The target was an archaeal SRPBCC family protein, with this sequence: MQDPNPLPWGAQDRFQAHFVVQQEIGNDTESWRLRRVARTRLKTTGHFGSKKIIGVTWEGGKLAEDLNADSSLNEMIASQSVNDATIFVDPTDNGIRIYGKWKNSYDFGITKELFDIYNNIAGYIKKIN

The starting binder was a nanobody, numbered here sequentially along its chain and not by an antibody scheme: QVQLQESGGGLVQAGGSLRLSCAASGTILSINTVGWYRQAPGKERELVAGIIGDVMIGYADSVKGRFTISRDNAKNTVYLQMNSLKPEDTAVYYCAVTTKFTLGGPDAYQYWGQGTQVTVSS

In silico complex, binder last:
């Protein structure tokens, strides 16, 4: 299972992919960065390896506040597997990345539904001043 | 239904640069992923860079920071900018496309170009 935190030097995976939102990073301050950090928090039920998502909230800065207000998006996320519903957003030197838990980036696969969820999140990112 | 034409290969000295192009024609609206593979003599094809849509981009560790994949939708063309080339980059480079949302596994790619040779001299 790939570590969802930023990769250290000498990262373990052979091939890595991120959804990157291109954005001019003119005033890259700590406040600017913190506003654009978000991660899902999943409430699940079940046991015996058969977990079901019953709630999705976001933790982070302004982006997380905005995403929490979109019940339709969060219902779409709740329909995903636990792995796919685990979503991280953070700024990098080259843009703002959206990513999740990847089993093997060399054999990376993403459903159209999950790709569309990432596109929706990208829309929120682009609106933050 | 999709035809792919690579170009831009050739001979270059180590440290040099090349830009590969992959022009797609045909029914391209259903194409979701483009990958660049390479194959050196006696080796299996390996994925070096891929792009899903215009935004999800991946690179092999051996080319990260040196190669950049990009897409020009108006021209239905995908590029691979290769900088700081090394003799180890010598290979035939293939572009491949699929309707699937995947960056790996050559079995997932539906259409392949004929390849363009890149040779990096020491």
């Amino acid at each position: 299972m790939q570590d969802p935190n930023p990769l250290p030097w000498g990262a373990q995976d052979r091939f890595q992919a991120h959804f990157v939102v291109q954005q001019e990073i003119g005033n890259d301050t700590e406040s600017w960065r913190l506003r654009r950090v978000a991660r899902t928090r999943l409430k699940t039920t079940g046991h015996f390896g058969s977990k079901k998502i019953i709630g999705v909230t976001w933790e982070g800065g302004k982006l997380a506040e905005d995403l929490n207000a979109d019940s339709s998006l969060n219902e779409m996320i709740a329909s995903q597997s636990v792995n796919d519903a685990t979503i991280f957003v953070d700024p990098t030197d080259n843009g703002i990345r959206i990513y999740g838990k990847w089993k093997n980036s060399y054999d990376f696969g993403i459903t159209k539904e999950l790709f569309d969820i990432y596109n929706n999140i990208a829309g929120y990112i682009k609106k933050i001043n | 239904q999709v035809q792919l034409q690579e170009s831009g290969g050739g001979l270059v000295q180590a440290g040099g640069s090349l830009r590969l192009s992959c022009a797609a024609s045909g029914t391209i609206l259903s194409i979701n992923t483009v990958g660049w593979y390479r194959q050196a003599p006696g080796k299996e094809r390996e994925l070096v860079a891929g792009i899903i849509g215009d935004v999800m981009i991946g690179y092999a560790d051996s080319v990260k920071g040196r190669f950049t994949i990009s897409r020009d939708n108006a021209k239905n063309t995908v590029y691979l900018q290769m900088n700081s080339l090394k003799p180890e980059d010598t290979a035939v480079y293939y572009c491949a496309v699929t309707t699937k949302f995947t960056l790996g596994g050559p079995d997932a790619y539906q259409y392949w170009g004929q390849g363009t040779q890149v040779t990096v001299s020491s």

The site comprised a target strand running from F15 to V20, the loop residues just before it, a loop region taking in W102 and S105 to T111, and the helical residues K112, F115 and Y118. The nanobody's CDR2 lay along the strand, with backbone hydrogen bonds from its V55, I57 and Y59 to the target's V20, H18 and Q16. Its CDR3 met the target's loop around F108 and I110, while framework residues L47 and D61 rested against the target's F15 and R14, respectively.

Every structure and binding outcome here was computed, with no affinity measurement behind it. Each design was made from the best one so far, the incumbent, and compared with it.

The first design carried V55G in CDR2. The valine had packed against the target's F19 and F115, besides making its backbone bond to V20. Predicted affinity decreased, and the complex could not be modelled reliably. Glycine probably gave up the hydrophobic contact with both rings and loosened the backbone where it paired with the strand.

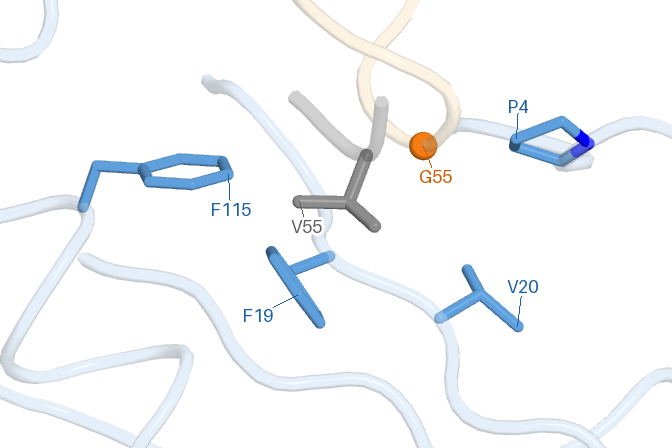
V55G beside target F19, V20 and F115, with the old side chain in gray, the new one in orange and target residues in blue. These views use one predicted model apiece and draw its polar contacts as dashes; a bond that most other predictions lack is treated as absent in the text.

G58W put a large ring on a CDR2 position that had only grazed the target's F15, Q16 and A17. This was predicted to weaken binding greatly, and no dependable pose emerged. The glycine sat between residues bonded to the target strand, where there was probably too little room for tryptophan.

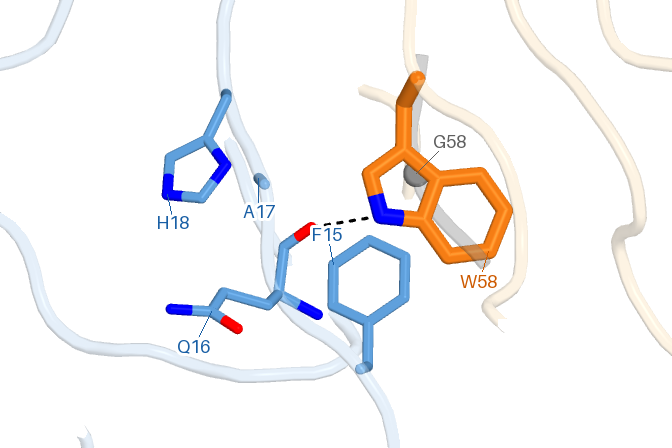
G58W with target F15, Q16, A17 and H18.

Next came Y59R, at a CDR2 residue whose contact was a backbone hydrogen bond to the target's Q16. Predicted affinity fell sharply, leaving the pose uncertain. Arginine can make the same backbone bond, so that contact did not explain the loss, though a positive charge near the target's R14 may have been unfavorable.

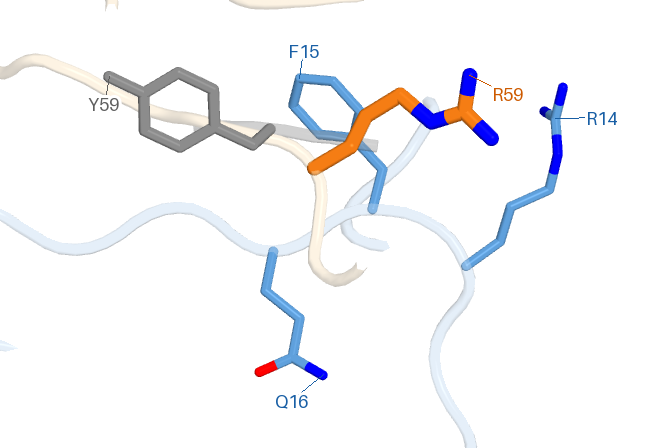
Y59R, laid onto the earlier design's pose, near target R14, F15 and Q16.

I57L and Y59L together changed CDR2 residues that had bonded through their backbones to the target's H18 and Q16. The pair was predicted to weaken binding and gave no reliable pose. Losing the β-branched isoleucine might have made the segment less inclined to stay extended, but the effects of the two substitutions could not be separated.

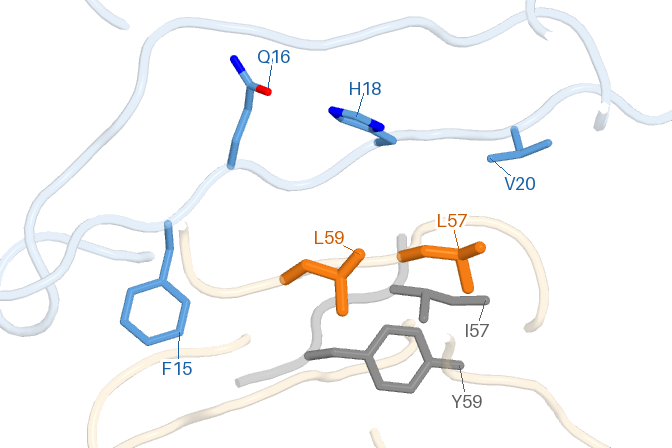
I57L and Y59L along target F15, Q16, H18 and V20.

In CDR3, L103R replaced a leucine that had nestled against the target's F15 and F108 and made a backbone bond to F108. A large decrease in predicted affinity followed, with no trustworthy placement of the binder. Burying a charge in this aromatic patch was the likely cost.

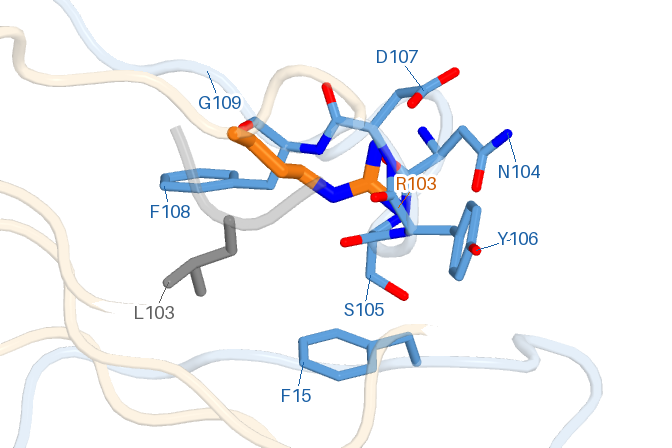
L103R, laid onto the earlier design's pose, with target F15 and the loop from N104 to G109.

M56F altered a CDR2 methionine that had reached the target's H18, F19, F108, I110 and Y118. Predicted affinity decreased, and the binding mode was left in doubt. Methionine can bend to fit an irregular hydrophobic pocket, which a rigid phenyl ring presumably did less well.

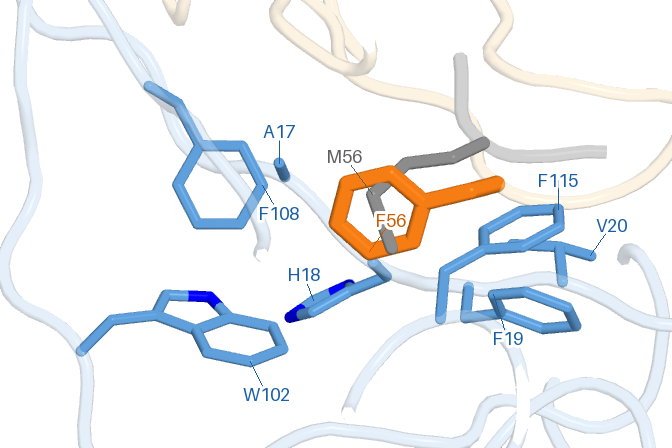
M56F among target residues including A17, H18, F19, F108 and F115.

V55I added a single carbon to the binder's valine lying against the target's F19 and F115. It was predicted to weaken binding, again without a reliable pose. Since glycine had also lost ground here, the position seemed to need a side chain close to valine in size.

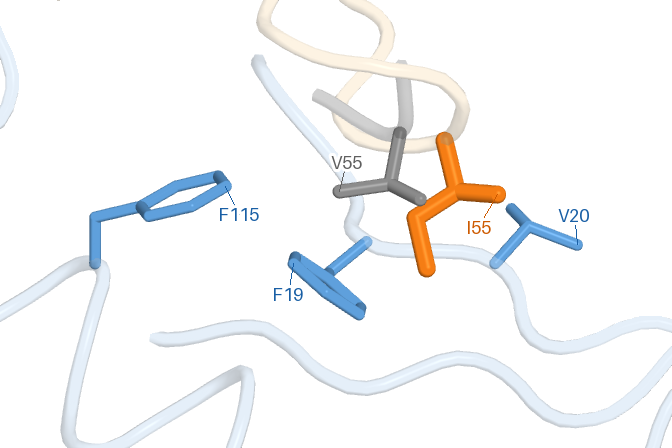
V55I beside target F19, V20 and F115.

G58L returned to the CDR2 glycine that skimmed the target's F15 to A17. Predicted affinity dropped steeply, and no convincing complex was obtained. As with tryptophan, the added bulk may have held the paired backbones apart.

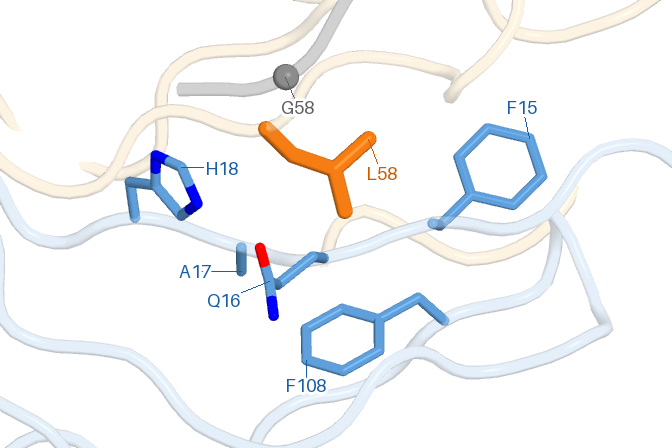
G58L with target F15 to H18 and F108.

L103M and G105I were made together in CDR3. The leucine had packed on the target's F15 and F108, while the glycine had only brushed its Y106 and D107. Predicted affinity increased, and this design became the incumbent. The binder's M103 kept the leucine's contacts and also reached the target's A17, whereas I105 made only a glancing contact with the target's D107. A longer, flexible side chain may have filled the hydrophobic patch better, although neither substitution was tested alone.

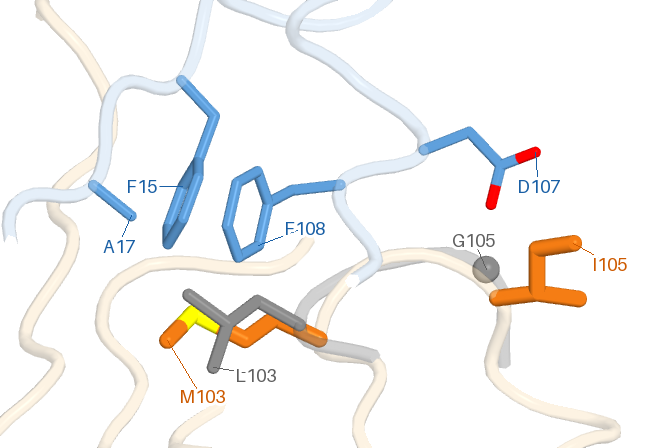
L103M and G105I near target F15, A17, D107 and F108.

G104L changed the intervening CDR3 glycine, which had lightly touched the target's D107 and F108. The substitution was predicted to weaken binding. The leucine packed against the target's F15, D107 and F108 and made a backbone bond to D107, but the binder's M103 lost its packing on F108 and its M56 came away from Y118. The new contacts apparently came at the expense of more useful ones.

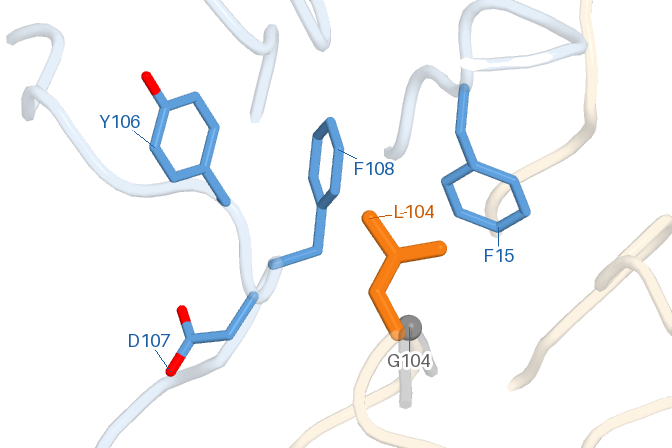
G104L with target F15, Y106, D107 and F108.

Another design combined I52P in CDR2 with I105A in CDR3. In the incumbent, I52 lay against the target's F108 and F115, and I105 scarcely met its D107. Predicted affinity decreased greatly, and the pose could not be established. Proline may have distorted CDR2 while removing hydrophobic contact, but the alanine's share in the loss was unknown.

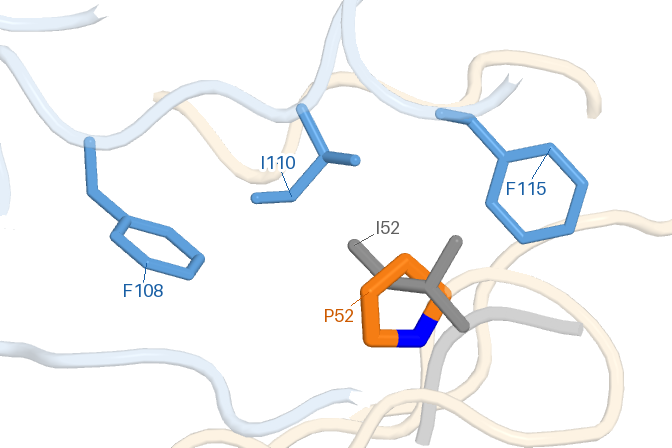
I52P near target F108, I110 and F115.

G58F placed a phenyl ring at the CDR2 glycine bordering the target's F15, Q16 and A17. This was predicted to weaken binding. The ring found room against the target's A17 and F108, and the binder's L47, M56 and A60 picked up contacts with F108, A17 and F15, respectively. However, M56 left F108, and hydrogen bonds from the binder's Y59 and K64 to the target's Q16 were lost. Even a side chain that could be accommodated here seemed to disturb the strand pairing.

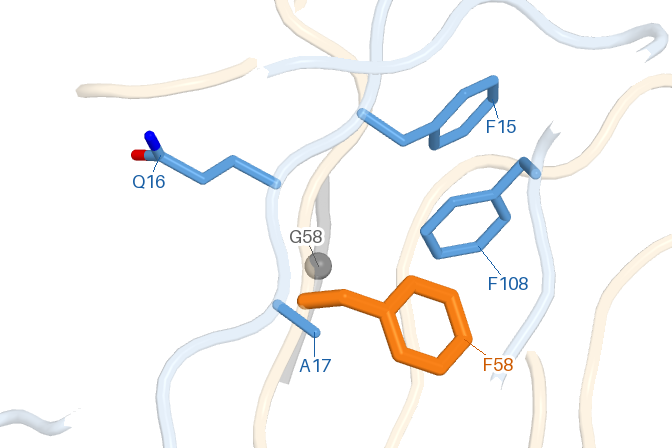
G58F with target F15, Q16, A17 and F108.

I105P replaced the CDR3 isoleucine that had little contact beyond grazing the target's D107. Predicted affinity increased, making this the new incumbent. The proline hardly touched D107 either, while the binder's D61 gained a hydrogen bond to the target's D13 and its A60 lost contact there. Local packing did not account for the gain, but proline may have steadied CDR3 in a suitable conformation.

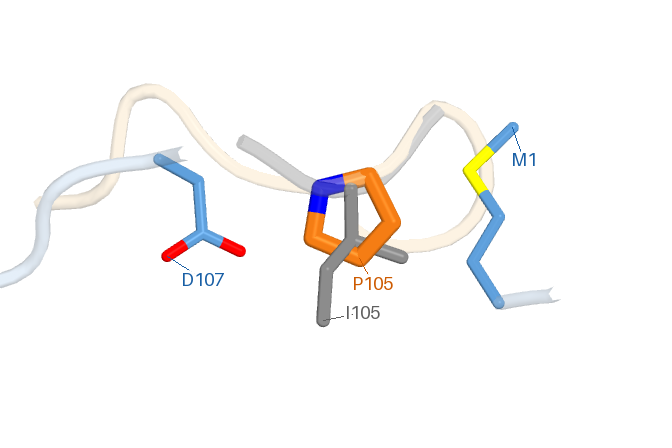
I105P with target M1 and D107.

Y59S removed the ring from the CDR2 residue bonded through its backbone to the target's Q16. Predicted affinity was essentially unchanged, and the incumbent stayed. Serine preserved the bond, and the binder's M56 and P105 gained packing on the target's H18 and D107, respectively. The aromatic ring thus appeared dispensable, suggesting that the earlier trouble with arginine came from what it introduced.

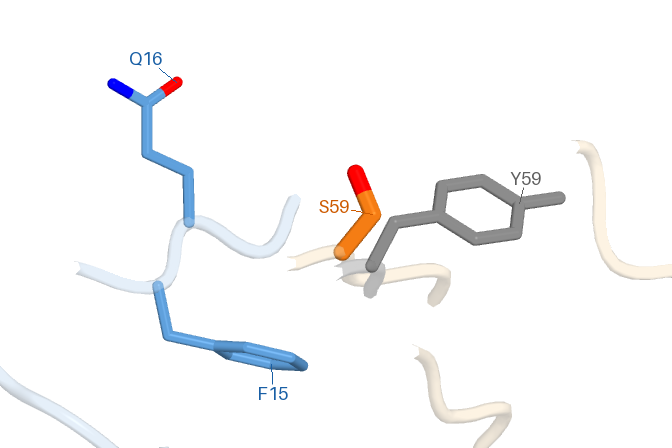
Y59S beside target F15 and Q16.

G50T and G58N gave polar side chains to two CDR2 glycines, the first just touching the target's F15 and the second its F15 to A17. Together they were predicted to weaken binding severely, and no reliable pose was found. Crowding and the burial of polar groups were both plausible, though the loss could not be assigned to either position.

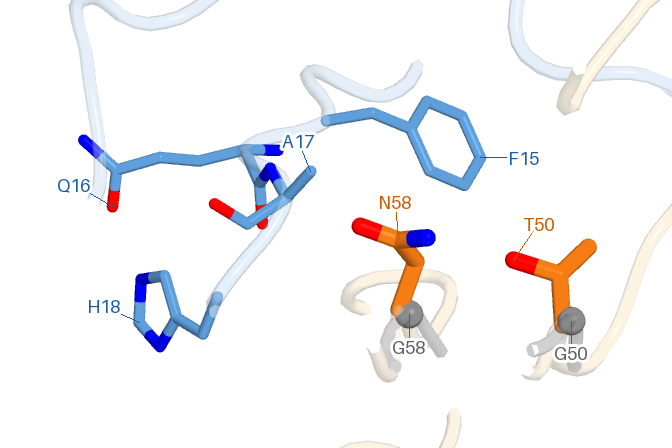
G50T and G58N near target F15, Q16, A17 and H18.

G53L changed a CDR2 glycine that had made no consistent contact with the target. Predicted affinity increased greatly, and the design took over as incumbent. The leucine itself only brushed the target's F115. Farther away, framework E44 came against the target's Y106, and E46 packed on and hydrogen-bonded to its S105. Meanwhile the binder's I52 and M56 lost contact with F108, and its F101 lost a backbone bond to I110. So light a direct contact could hardly explain the gain, and leucine may instead have shaped CDR2 in a way that reseated the nanobody.

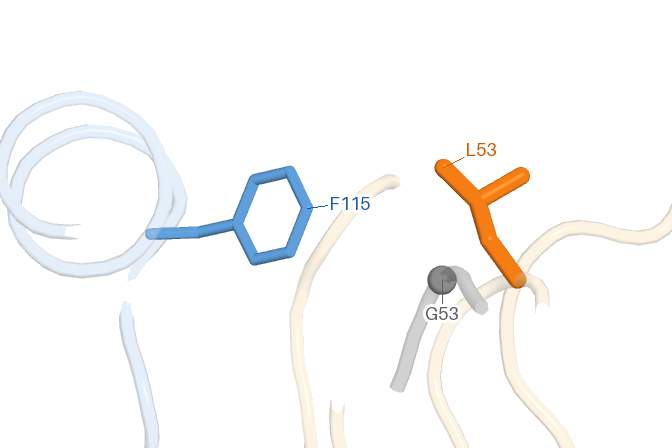
G53L beside target F115.

G50I and I52V came next, at the binder's glycine grazing the target's F15 and its isoleucine packed against F115. Predicted affinity decreased. I50 now packed on F15, but V52 kept only a faint contact with F115. The binder's L53, M56 and A60 gained packing on the target's F115, H18 and F15, respectively, while its E44 and E46 lost their contacts with Y106 and S105. Either the added bulk or the shortened side chain could have shifted the framework off that loop.

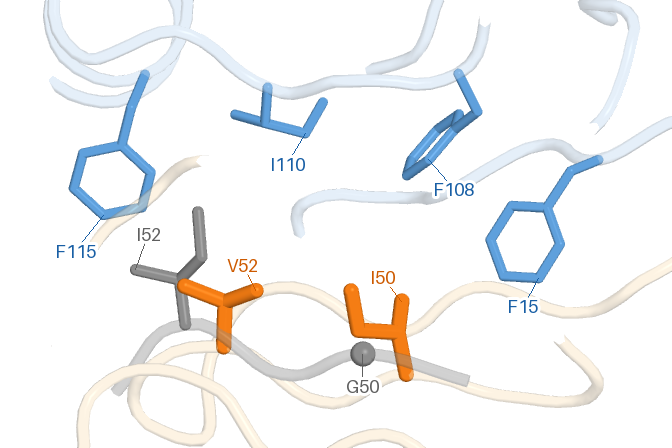
G50I and I52V with target F15, F108, I110 and F115.

G50N changed that same glycine beside the target's F15, this time alone. It was predicted to weaken binding substantially. Asparagine packed against F15, but the binder's E46 lost its hydrogen bond to the target's S105 and its packing on S105 and Y106. As with the isoleucine design, filling this space coincided with lost framework contacts, and an amide against an aromatic face probably offered little in return.

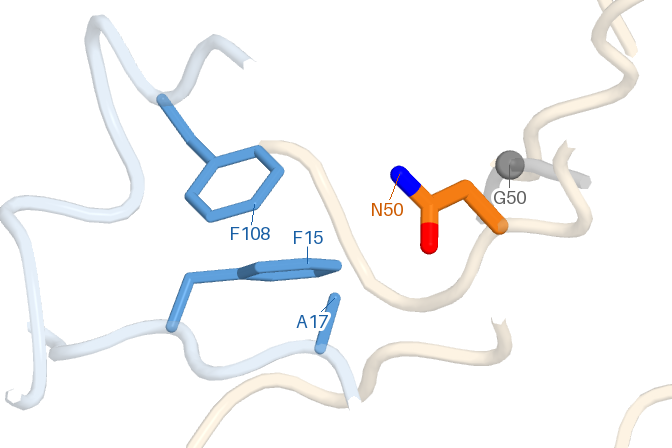
G50N with target F15, A17 and F108.

The best design overall was the one produced by G53L. It carried G53L, L103M and G105P relative to the start, and had much higher predicted affinity and a confidently modelled interface.

Its sequence was: QVQLQESGGGLVQAGGSLRLSCAASGTILSINTVGWYRQAPGKERELVAGIILDVMIGYADSVKGRFTISRDNAKNTVYLQMNSLKPEDTAVYYCAVTTKFTMGPPDAYQYWGQGTQVTVSS

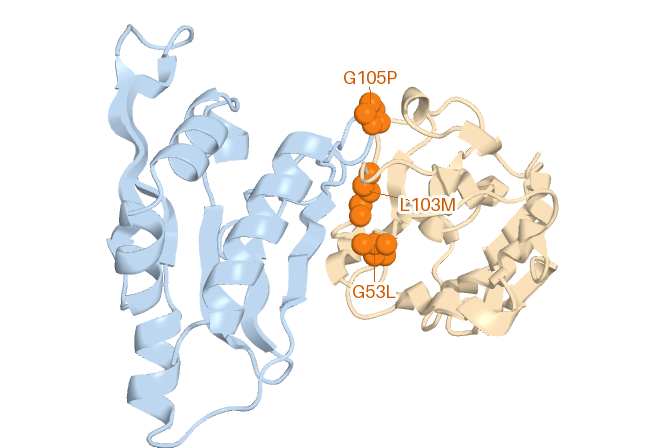
The final complex, with the target in pale blue, the binder in pale orange and the side chains that differ from the start as orange spheres.

For this target, the predictions favored a CDR2 paired with the exposed strand, through backbone bonds from binder positions 55, 57 and 59 to the target's V20, H18 and Q16. Around that pairing they favored closely fitted hydrophobic side chains: valine at 55 against the target's F19 and F115, flexible methionine at 56 among A17, F19, I110, F115 and Y118, and methionine at 103 against F15, A17, F108 and I110. The binder's I52 and F101 also covered the target's F115. Leucine at 53 and proline at 105 helped despite little direct contact, probably by shaping their loops. The framework completed the modelled interface, with E44, E46 and L47 against the target's S105 to F108 loop, D61 in a salt bridge with its R14, and S62 bonded to its D13.

The predictions argued for keeping glycine at binder positions 50, 58 and 104, where added side chains could gain local contacts yet cost others nearby. They also disfavored arginine at 59 or 103, a rigid ring at 56, and either shrinking or enlarging the valine at 55.